# Substitutions in an antibody Fv against an Amycolatopsis anti-sigma factor antagonist

Target, the anti-sigma factor antagonist from Amycolatopsis: MIEGPPARVNFALELTSTGAATVLKAIGEIDASVSGELRDRLAAAIEAGAPVLADLSEVTFCDSTGLTALIHAHRAAVAAGTRFVLVTKQRAVLRPISLLGLAEILEIHPDVEAARTALG

Starting Fv (chains H: and L:, each numbered sequentially; target residues carry no prefix): VH: QVQLVQSGAEVKKPGSSVKVSCKASGGSFGEYYISWVRQAPGQGLEWMGGILPLVDRKNYAQKFQGRVTITADESTSTAYMELSSLRSEDTAVYYCARQPLLPSYDDEDNDVWGQGTLVTVSS VL: AIRMTQSPSSVSASVGDRVTITCRASQGDYELVAWYQQKPGRAPKLLISTLSPHVSGVPSRFSGGGSGRGFTLTISSLQLEDFATYYCQQGSFKNSTFGQGTKVEIK

Folding the sequences together gives this model.
């Protein structure tokens, strides 16, 4: 028997802008059911060429598939010459990044205003 | 399912180097942590280092810093561990392991270990 | 360097016994701890990880506990296939350490 796809009741993804940057805001829990969409949306934003801000400030859970999506976005941004930054204070995101040694690779800011300042 | 197949056993002289390969088949490679762990005869497990191939991020245990080099080739799904300036106490079985980054809801996110490669260092 | 000390070094037990193995870090407060089983001539096998709450194929008699610097692996009712050596591991990609091992032997 094939189980149906996981419900997405606790996840939302919003696209906006701030200055010259594209903002992709994720809300809720990032797992395998949504991480493909997140990766695709980040890749499209990065390909468009403007700086990209992944606003994870309202993300309360992020598994391996979510982190993998962020790593792919970083790799794509480096290849495209595009700035890619994260916004979060959430321990659910920051702690695994620190434990895996990814804090030296992923540029992380505590809020959108700090990220905007860093982007210039 | 993913399998890790390591290169064959080697006999080496003190002062030489050995390079052990670890090829992944049947699954993803670059998005997983590839760790190297050794086990001397009758001894416990000893972590040597690892690599996240997708971003070429590597770390080494302090004990092996300067003697170990870990690399990966995504095009062949193969990781390598090279240990130089070999001594008799480097005689061990060397394992590679593919490890998930974080807890996942996927049942398929278990560790996968290679079969081990015996390296014997003798004069 | 961080040292992980397992207790006991070995235990002699019978089928059906409850076995508890402890692992203590010399310093730090760890959230990433794993337990491995290894049988002679074979690669280790992951049993429990704080990063992988669902380890497929591991019997429910294996459970983990503890926090800070002290961690436990419990086998609630030992079976014949459980006679093996067990290792704890703390660490992340940047820094990882195994305990020295605990051999569980048939009495």
């Amino acid at each position: 028997m094939i189980e149906g796809p996981p419900a997405r009741v606790n996840f939302a993804l919003e696209l906006t802008s701030t200055g010259a940057a594209t903002v992709l805001k994720a809300i809720g829990e990032i797992d395998a059911s949504v991480s493909g969409e997140l990766r695709d949306r980040l890749a499209a934003a990065i390909e468009a060429g403007a700086p990209v801000l992944a606003d994870l400030s309202e993300v309360t859970f992020c598994d391996s598939t979510g982190l993998t999506a962020l790593i792919h976005a970083h790799r794509a941004a480096v290849a495209a010459g595009t700035r890619f930054v994260l916004v979060t204070k959430q321990r659910a995101v920051l702690r695994p990044i620190s434990l895996l040694g990814l804090a030296e690779i992923l540029e992380i800011h505590p809020d959108v205003e700090a990220a905007r300042t860093a982007l210039g | 399912q993913v399998q890790l197949v390591q290169s064959g056993a080697e006999v080496k002289k003190p002062g030489s180097s050995v390079k052990v390969s670890c090829k992944a088949s049947g699954g993803s490679f670059g998005e997983y942590y590839i760790s190297w762990v050794r086990q001397a005869p009758g001894q416990g497990l000893e972590w040597m280092g690892g690599i996240l191939p997708l971003v070429d991020r590597k770390n080494y245990a302090q004990k092996f810093q300067g003697r170990v080099t870990i690399t990966a080739d995504e095009s062949t799904s193969t990781a390598y561990m090279e240990l130089s300036s070999l001594r008799s106490e480097d005689t061990a079985v060397y394992y590679c392991a593919r490890q998930p980054l974080l807890p996942s809801y996927d049942d398929e996110d278990n560790d996968v270990w290679g079969q081990g490669t015996l390296v014997t260092v003798s004069s | 360097a961080i040292r992980m000390t397992q207790s006991p070094s070995s235990v002699s037990a019978s089928v059906g016994d409850r076995v508890t193995i402890t692992c203590r870090a010399s310093q730090g407060d760890y959230e990433l701890v794993a337990w491995y089983q290894q049988k002679p001539g074979r690669a280790p096998k992951l049993l429990i990880s704080t990063l992988s709450p669902h380890v497929s194929g591991v019997p429910s008699r294996f459970s983990g506990g503890g926090s800070g610097r002290g961690f436990t692996l419990t086998i609630s009712s030992l079976q014949l296939e459980d006679f093996a050596t067990y290792y704890c591991q703390q660490g992340s990609f940047k820094n990882s350490t195994f305990g020295q091992g605990t051999k569980v032997e048939i009495k």

All structures and binding effects described here were predicted by computation, and none was measured.

## Trial 1: H:E31D/H:L101I/H:L102V/L:F93N

For H:E31D/H:L101I/H:L102V/L:F93N, predicted binding deteriorated sharply relative to the reference (the best design so far, initially the starting Fv). Originally, H:Glu31 hydrogen-bonded to His72, H:Leu101 and L:Phe93 lay against Leu100, and H:Leu102 nestled among Asp63, Ser64, Leu67, Pro96 and Leu100. The variant could not be placed reliably, and no single substitution could be blamed.

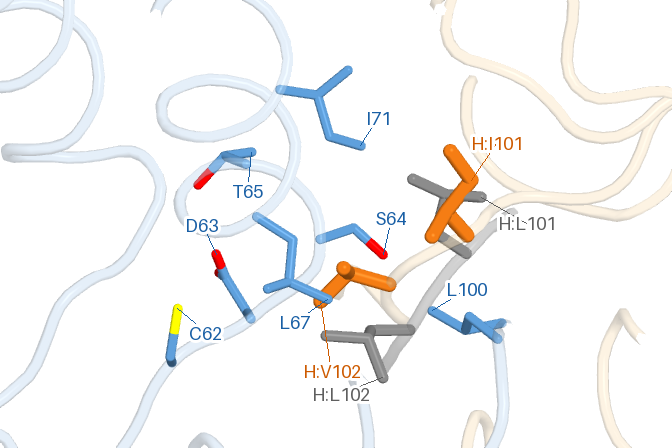
H:L102V and H:L101I overlaid on the earlier pose near Asp63, Ser64, Leu67 and Leu100, with old side chains gray, new ones orange and target residues blue. These views use one predicted model apiece and draw its polar contacts as dashes; some don't hold up in repeat predictions, and the text doesn't count them.

## Trial 2: H:P103T

H:P103T likely made a poorer binder than the reference. The CDR-H3 proline had only grazed Asp63 and Ser64, and the variant's binding mode was uncertain, so contacts did not explain the decline.

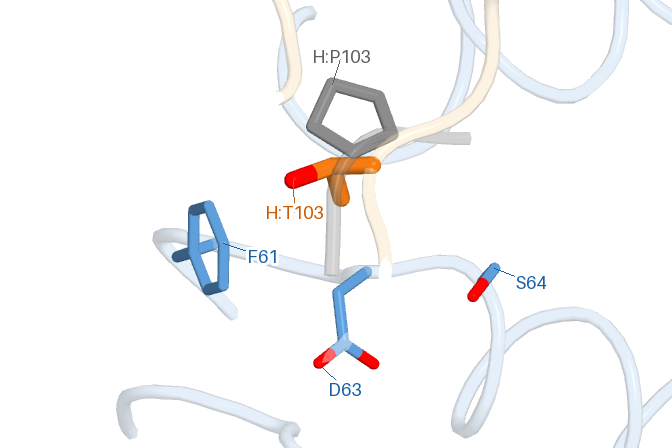
H:P103T beside Phe61, Asp63 and Ser64.

## Trial 3: H:E31L/H:V55F/H:Y105L/L:K94S

For the H:E31L/H:V55F/H:Y105L/L:K94S variant, computed affinity declined steeply. The substitutions removed the groups that bonded H:Glu31 to His72 and L:Lys94 to Glu104, and altered the side chains resting on Ile105 (H:Val55) and target Asp31 (H:Tyr105). No dependable pose emerged, and the effects could not be separated.

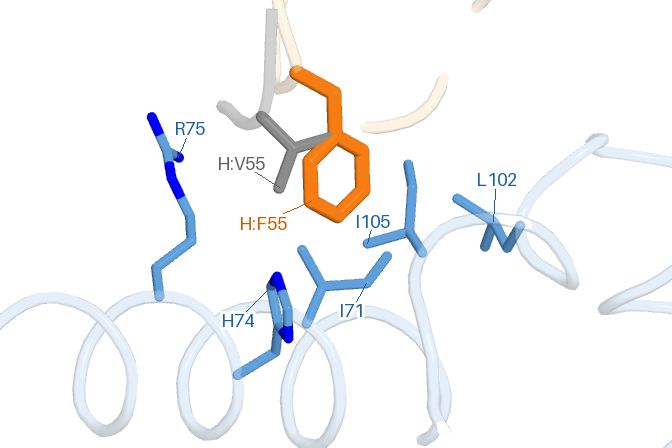
H:V55F among target Ile71, His74, Arg75, Leu102 and Ile105.

## Trial 4: H:P103L

When H:P103L was introduced, predicted binding held roughly steady, and the reference was kept. Leucine made no lasting target contact, suggesting that the proline's light touch on Asp63 and Ser64 was dispensable.

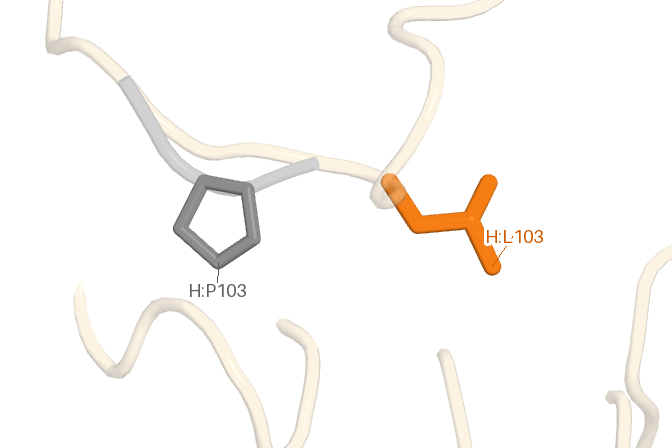
H:P103L, with the old binder overlaid on the new pose.

## Trial 5: H:R57K

In silico, H:R57K raised affinity, and the variant became the reference. In CDR-H2, lysine preserved arginine's salt bridge to Glu104 and its contact with Ile105, while packing against Gly101 instead of hydrogen-bonding to its backbone. Elsewhere, H:Leu102 stopped packing against Ser64. These changes offered no clear reason for the gain.

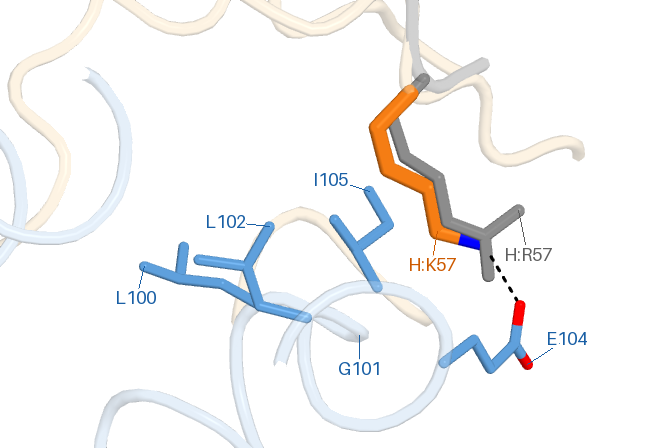
H:R57K near Gly101, Glu104 and Ile105.

## Trial 6: H:K57I/H:S104D/L:E31D/L:F93P

With H:K57I/H:S104D/L:E31D/L:F93P, the binder ranked above the reference in predicted binding, and all four were carried forward. H:Ile57 gave up the Glu104 salt bridge and settled against the nonpolar target residues Leu102 and Ile105. Where H:Ser104 had made no stable contact, H:Asp104 hydrogen-bonded to the side chain and backbone of Ser64, despite the like charge of nearby Asp63.

The shorter L:Asp31 in CDR-L1 kept the salt bridge to Arg95 but lost that to Arg91, and L:Pro93 in CDR-L3 took over phenylalanine's contact with Leu100. The new packing and hydrogen bonds may have outweighed the lost salt bridges, but no substitution was isolated.

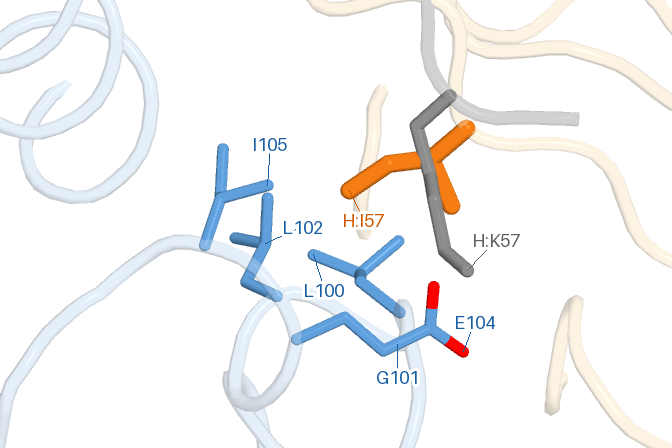
H:K57I near target Leu102, Glu104 and Ile105.

## Trial 7: H:D104E/L:S92D

For H:D104E/L:S92D, modelled binding deteriorated relative to the reference. H:Glu104 retained the Ser64 hydrogen bonds and stayed near Asp63, while L:Asp92, like serine, only brushed Leu99. A backbone-to-backbone hydrogen bond between L:Lys94 and Leu99 disappeared, possibly reflecting a disturbed CDR-L3, although either substitution could have caused the decline.

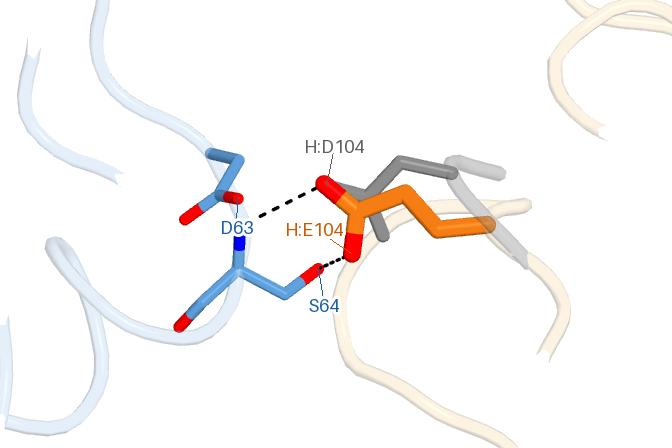
H:D104E beside Asp63 and Ser64.

## Trial 8: L:P93I

L:P93I likely produced a far poorer binder than the reference. Isoleucine still met Leu100, but the backbone bond between L:Lys94 and Leu99 was again lost. The proline ring may have held the loop in a shape that isoleucine could not maintain.

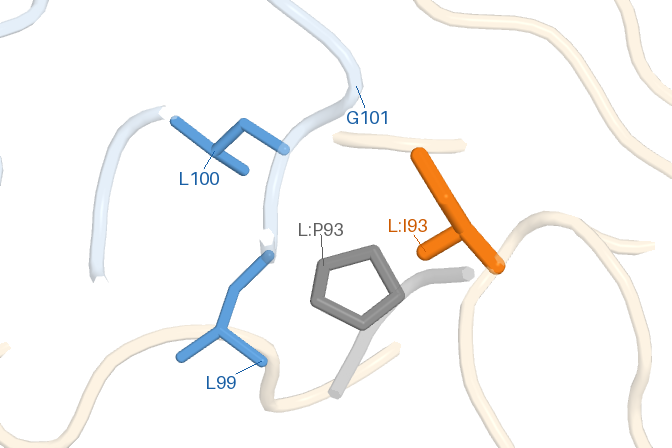
L:P93I beside Leu99, Leu100 and Gly101.

## Trial 9: H:Y33I

For the H:Y33I variant, predicted affinity improved, making it the new reference. The CDR-H1 tyrosine had no persistent target contact, whereas isoleucine just reached Leu100. A smaller aliphatic side chain may have fitted better beside this leucine, though so slight a contact hardly explained the gain.

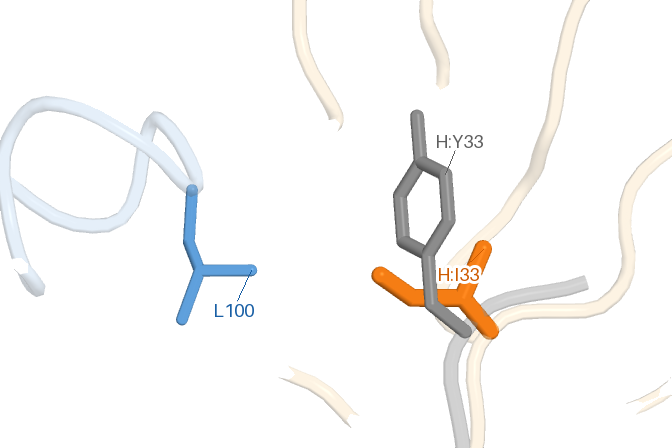
H:Y33I near Leu100.

## Trial 10: H:L101G

When H:L101G was introduced, computed binding declined sharply. The CDR-H3 leucine had spanned Leu67 and Leu100, and glycine held neither. The pose shifted: H:Ile33 and H:Leu102 moved against Leu100, while H:Leu102 lost its backbone hydrogen bond to Ser64 and H:Glu31 its packing against His72. The rearrangement apparently could not replace the missing nonpolar bulk.

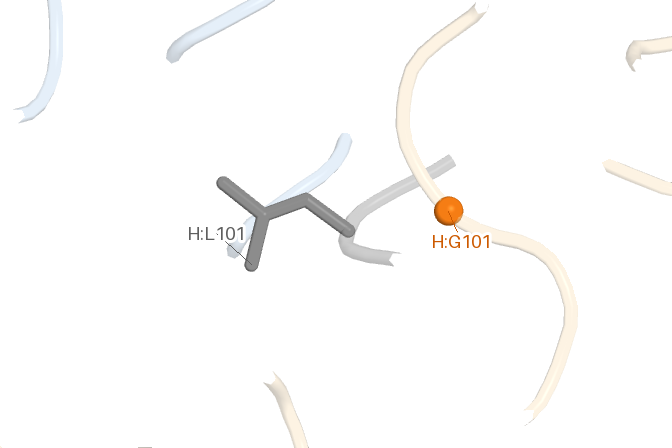
H:L101G, with the old binder overlaid on the new pose.

## Trial 11: H:E31K

In silico, H:E31K greatly lowered affinity. The CDR-H1 glutamate had formed a salt bridge with Arg39, hydrogen-bonded to His72 and packed against Thr68 and His72. Lysine merely skimmed Thr68, probably because a positive charge was unsuited to the neighbourhood of Arg39.

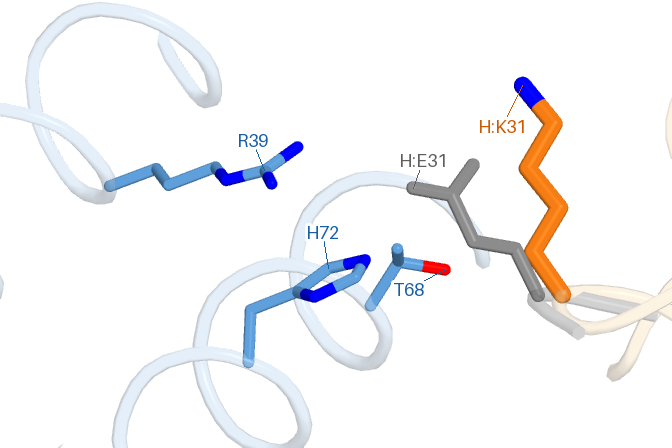
H:E31K near Arg39, Thr68 and His72.

## Trial 12: L:G91M/L:S92N

With L:G91M/L:S92N, the binder ranked above the reference in expected affinity, and both substitutions were kept. Neither glycine nor methionine at L:91 engaged the target steadily, and L:Asn92 touched Leu99 as lightly as serine had. The contacts did not explain the gain or show which substitution mattered.

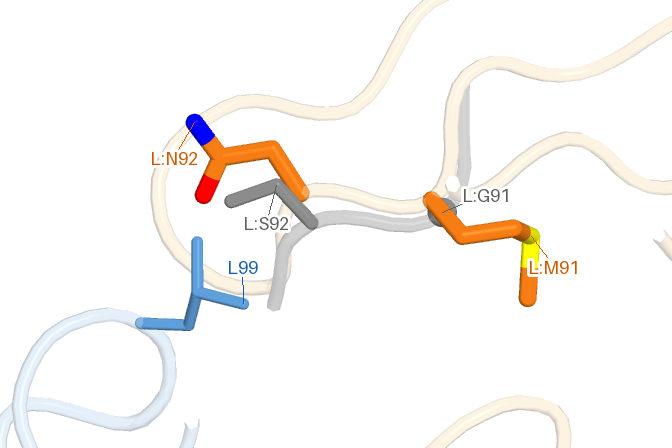
L:G91M and L:S92N, shown with Leu99.

## Trial 13: H:I57L/H:L101F

For H:I57L/H:L101F, predicted binding deteriorated against the reference. H:Leu57 contacted Gly101 and Ile105 instead of target Leu102, which H:Leu52 picked up. H:Phe101 lost leucine's packing against Leu67 and Leu100 and only grazed Leu99 and Leu100, while H:Glu31 disengaged from Arg39 and His72. The aromatic ring may have fitted poorly, but it was not tested alone.

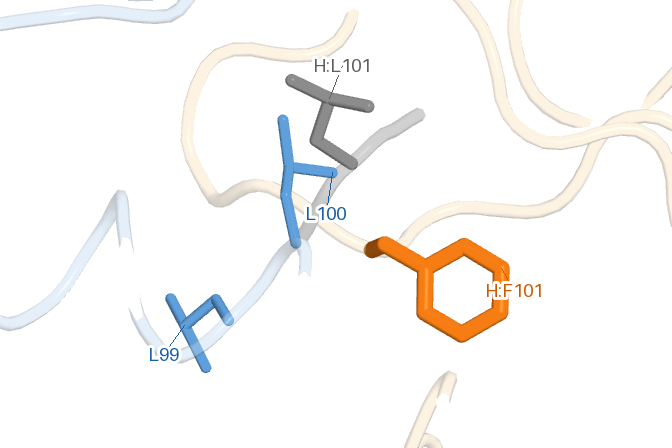
H:L101F near Leu99 and Leu100, with the old binder overlaid on the new pose.

## Trial 14: H:L54Y

H:L54Y gave a binder likely on par with the reference and was not adopted. Tyrosine reproduced the CDR-H2 leucine's packing against Ile71, His72 and Arg75 and its backbone hydrogen bond to Arg75. The site seemed to accept a larger side chain, although H:Glu31 lost its Arg39 salt bridge and His72 packing.

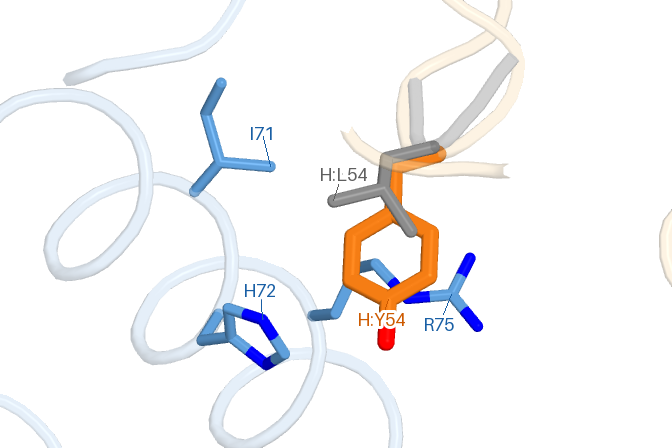
H:L54Y beside Ile71, His72 and Arg75.

## Trial 15: H:L102H

For the H:L102H variant, modelled affinity fell steeply. Histidine kept leucine's contacts with Asp63, Leu67 and Pro96, but a hydrogen bond to the Cys62 backbone replaced the one to Ser64. The binder shifted, separating H:Leu101 from Leu67 and breaking the salt bridge between H:Glu31 and Arg39. A polar ring probably suited this largely nonpolar site less well.

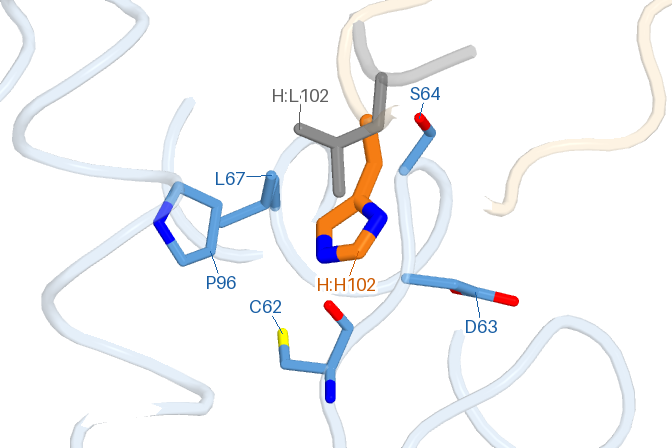
H:L102H among Cys62, Asp63, Ser64, Leu67 and Pro96.

## Trial 16: L:K94L

When L:K94L was introduced, predicted binding stayed about level, and lysine was retained. It had hydrogen-bonded to the Ser98 backbone in the reference, whereas leucine made only glancing contact with Leu99 and Leu100. That bond therefore appeared dispensable.

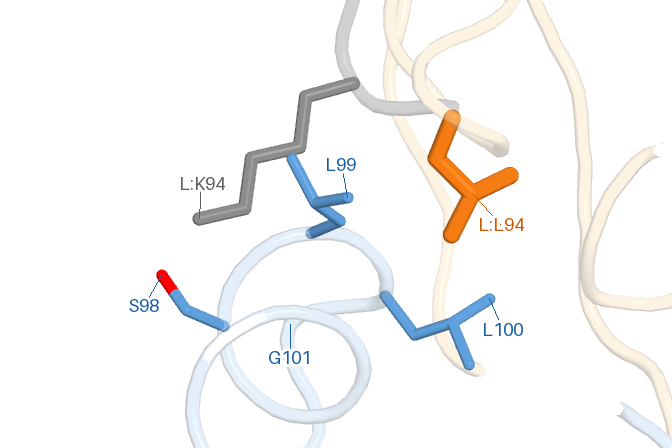
L:K94L near Ser98, Leu99 and Leu100.

## Trial 17: H:L101I

In silico, H:L101I lowered affinity, leaving the reference unchanged. Isoleucine maintained packing against Leu67 and Leu100 and also reached Ser64, so lost contacts were not the explanation. Branching closer to the backbone may have fitted CDR-H3 less comfortably.

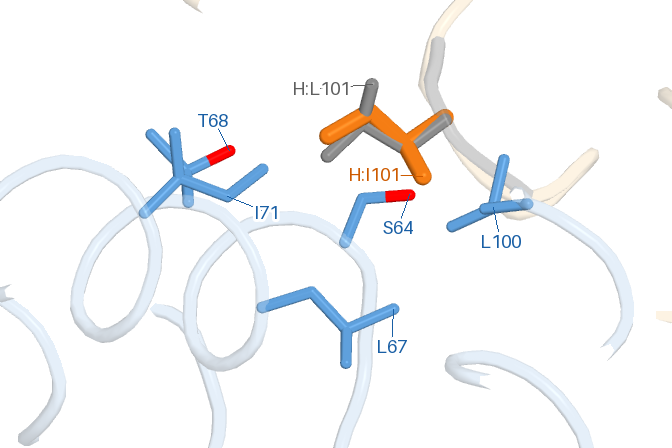
H:L101I near Ser64, Leu67 and Leu100.

## Final design

The best design came from trial 12. It differed from the start by H:Y33I/H:R57I/H:S104D/L:E31D/L:G91M/L:S92N/L:F93P and was predicted to bind far better, with a confidently modelled interface.

Final Fv: VH: QVQLVQSGAEVKKPGSSVKVSCKASGGSFGEYIISWVRQAPGQGLEWMGGILPLVDIKNYAQKFQGRVTITADESTSTAYMELSSLRSEDTAVYYCARQPLLPDYDDEDNDVWGQGTLVTVSS VL: AIRMTQSPSSVSASVGDRVTITCRASQGDYDLVAWYQQKPGRAPKLLISTLSPHVSGVPSRFSGGGSGRGFTLTISSLQLEDFATYYCQQMNPKNSTFGQGTKVEIK

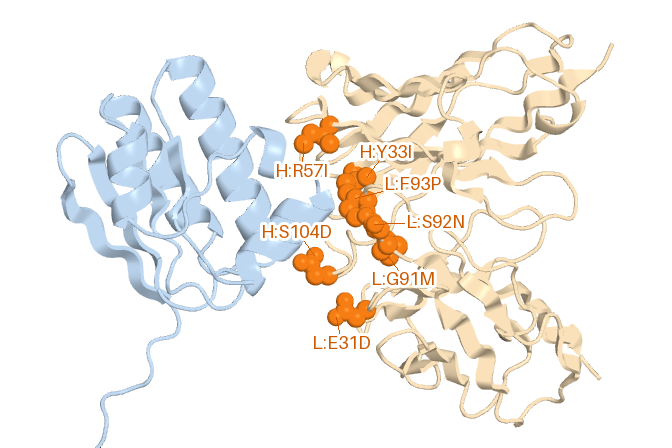
The final complex, with the target pale blue, the binder pale orange and side chains that differ from the start as orange spheres.

## What the predictions favored

The predictions favored closely fitting nonpolar side chains over Leu67, Pro96, Leu99 and Leu100: leucine at H:101 and H:102, proline at L:93 and isoleucine at the margin at H:33. In CDR-H2, either leucine or tyrosine at H:54 covered Ile71, His72 and Arg75, while H:Val55 and H:Ile57 met target Ile105 and Leu102, respectively.

Acidic residues supplied polar contacts around this core. H:Glu31, facing Arg39 and His72, had the clearest support. H:Asp104 at Ser64 and L:Asp31 at Arg95 arrived only as part of a group, and framework H:Glu74 at Arg75 was never varied. The pair L:Met91/L:Asn92 was also favored, despite little direct contact.

The changes to avoid were a positive charge at H:31, glycine or isoleucine at H:101, histidine at H:102, threonine at H:103 and isoleucine at L:93. At H:101 and L:93, even nonpolar replacements that preserved the packing lowered predicted affinity, suggesting that this target calls for a particular shape as well as hydrophobicity.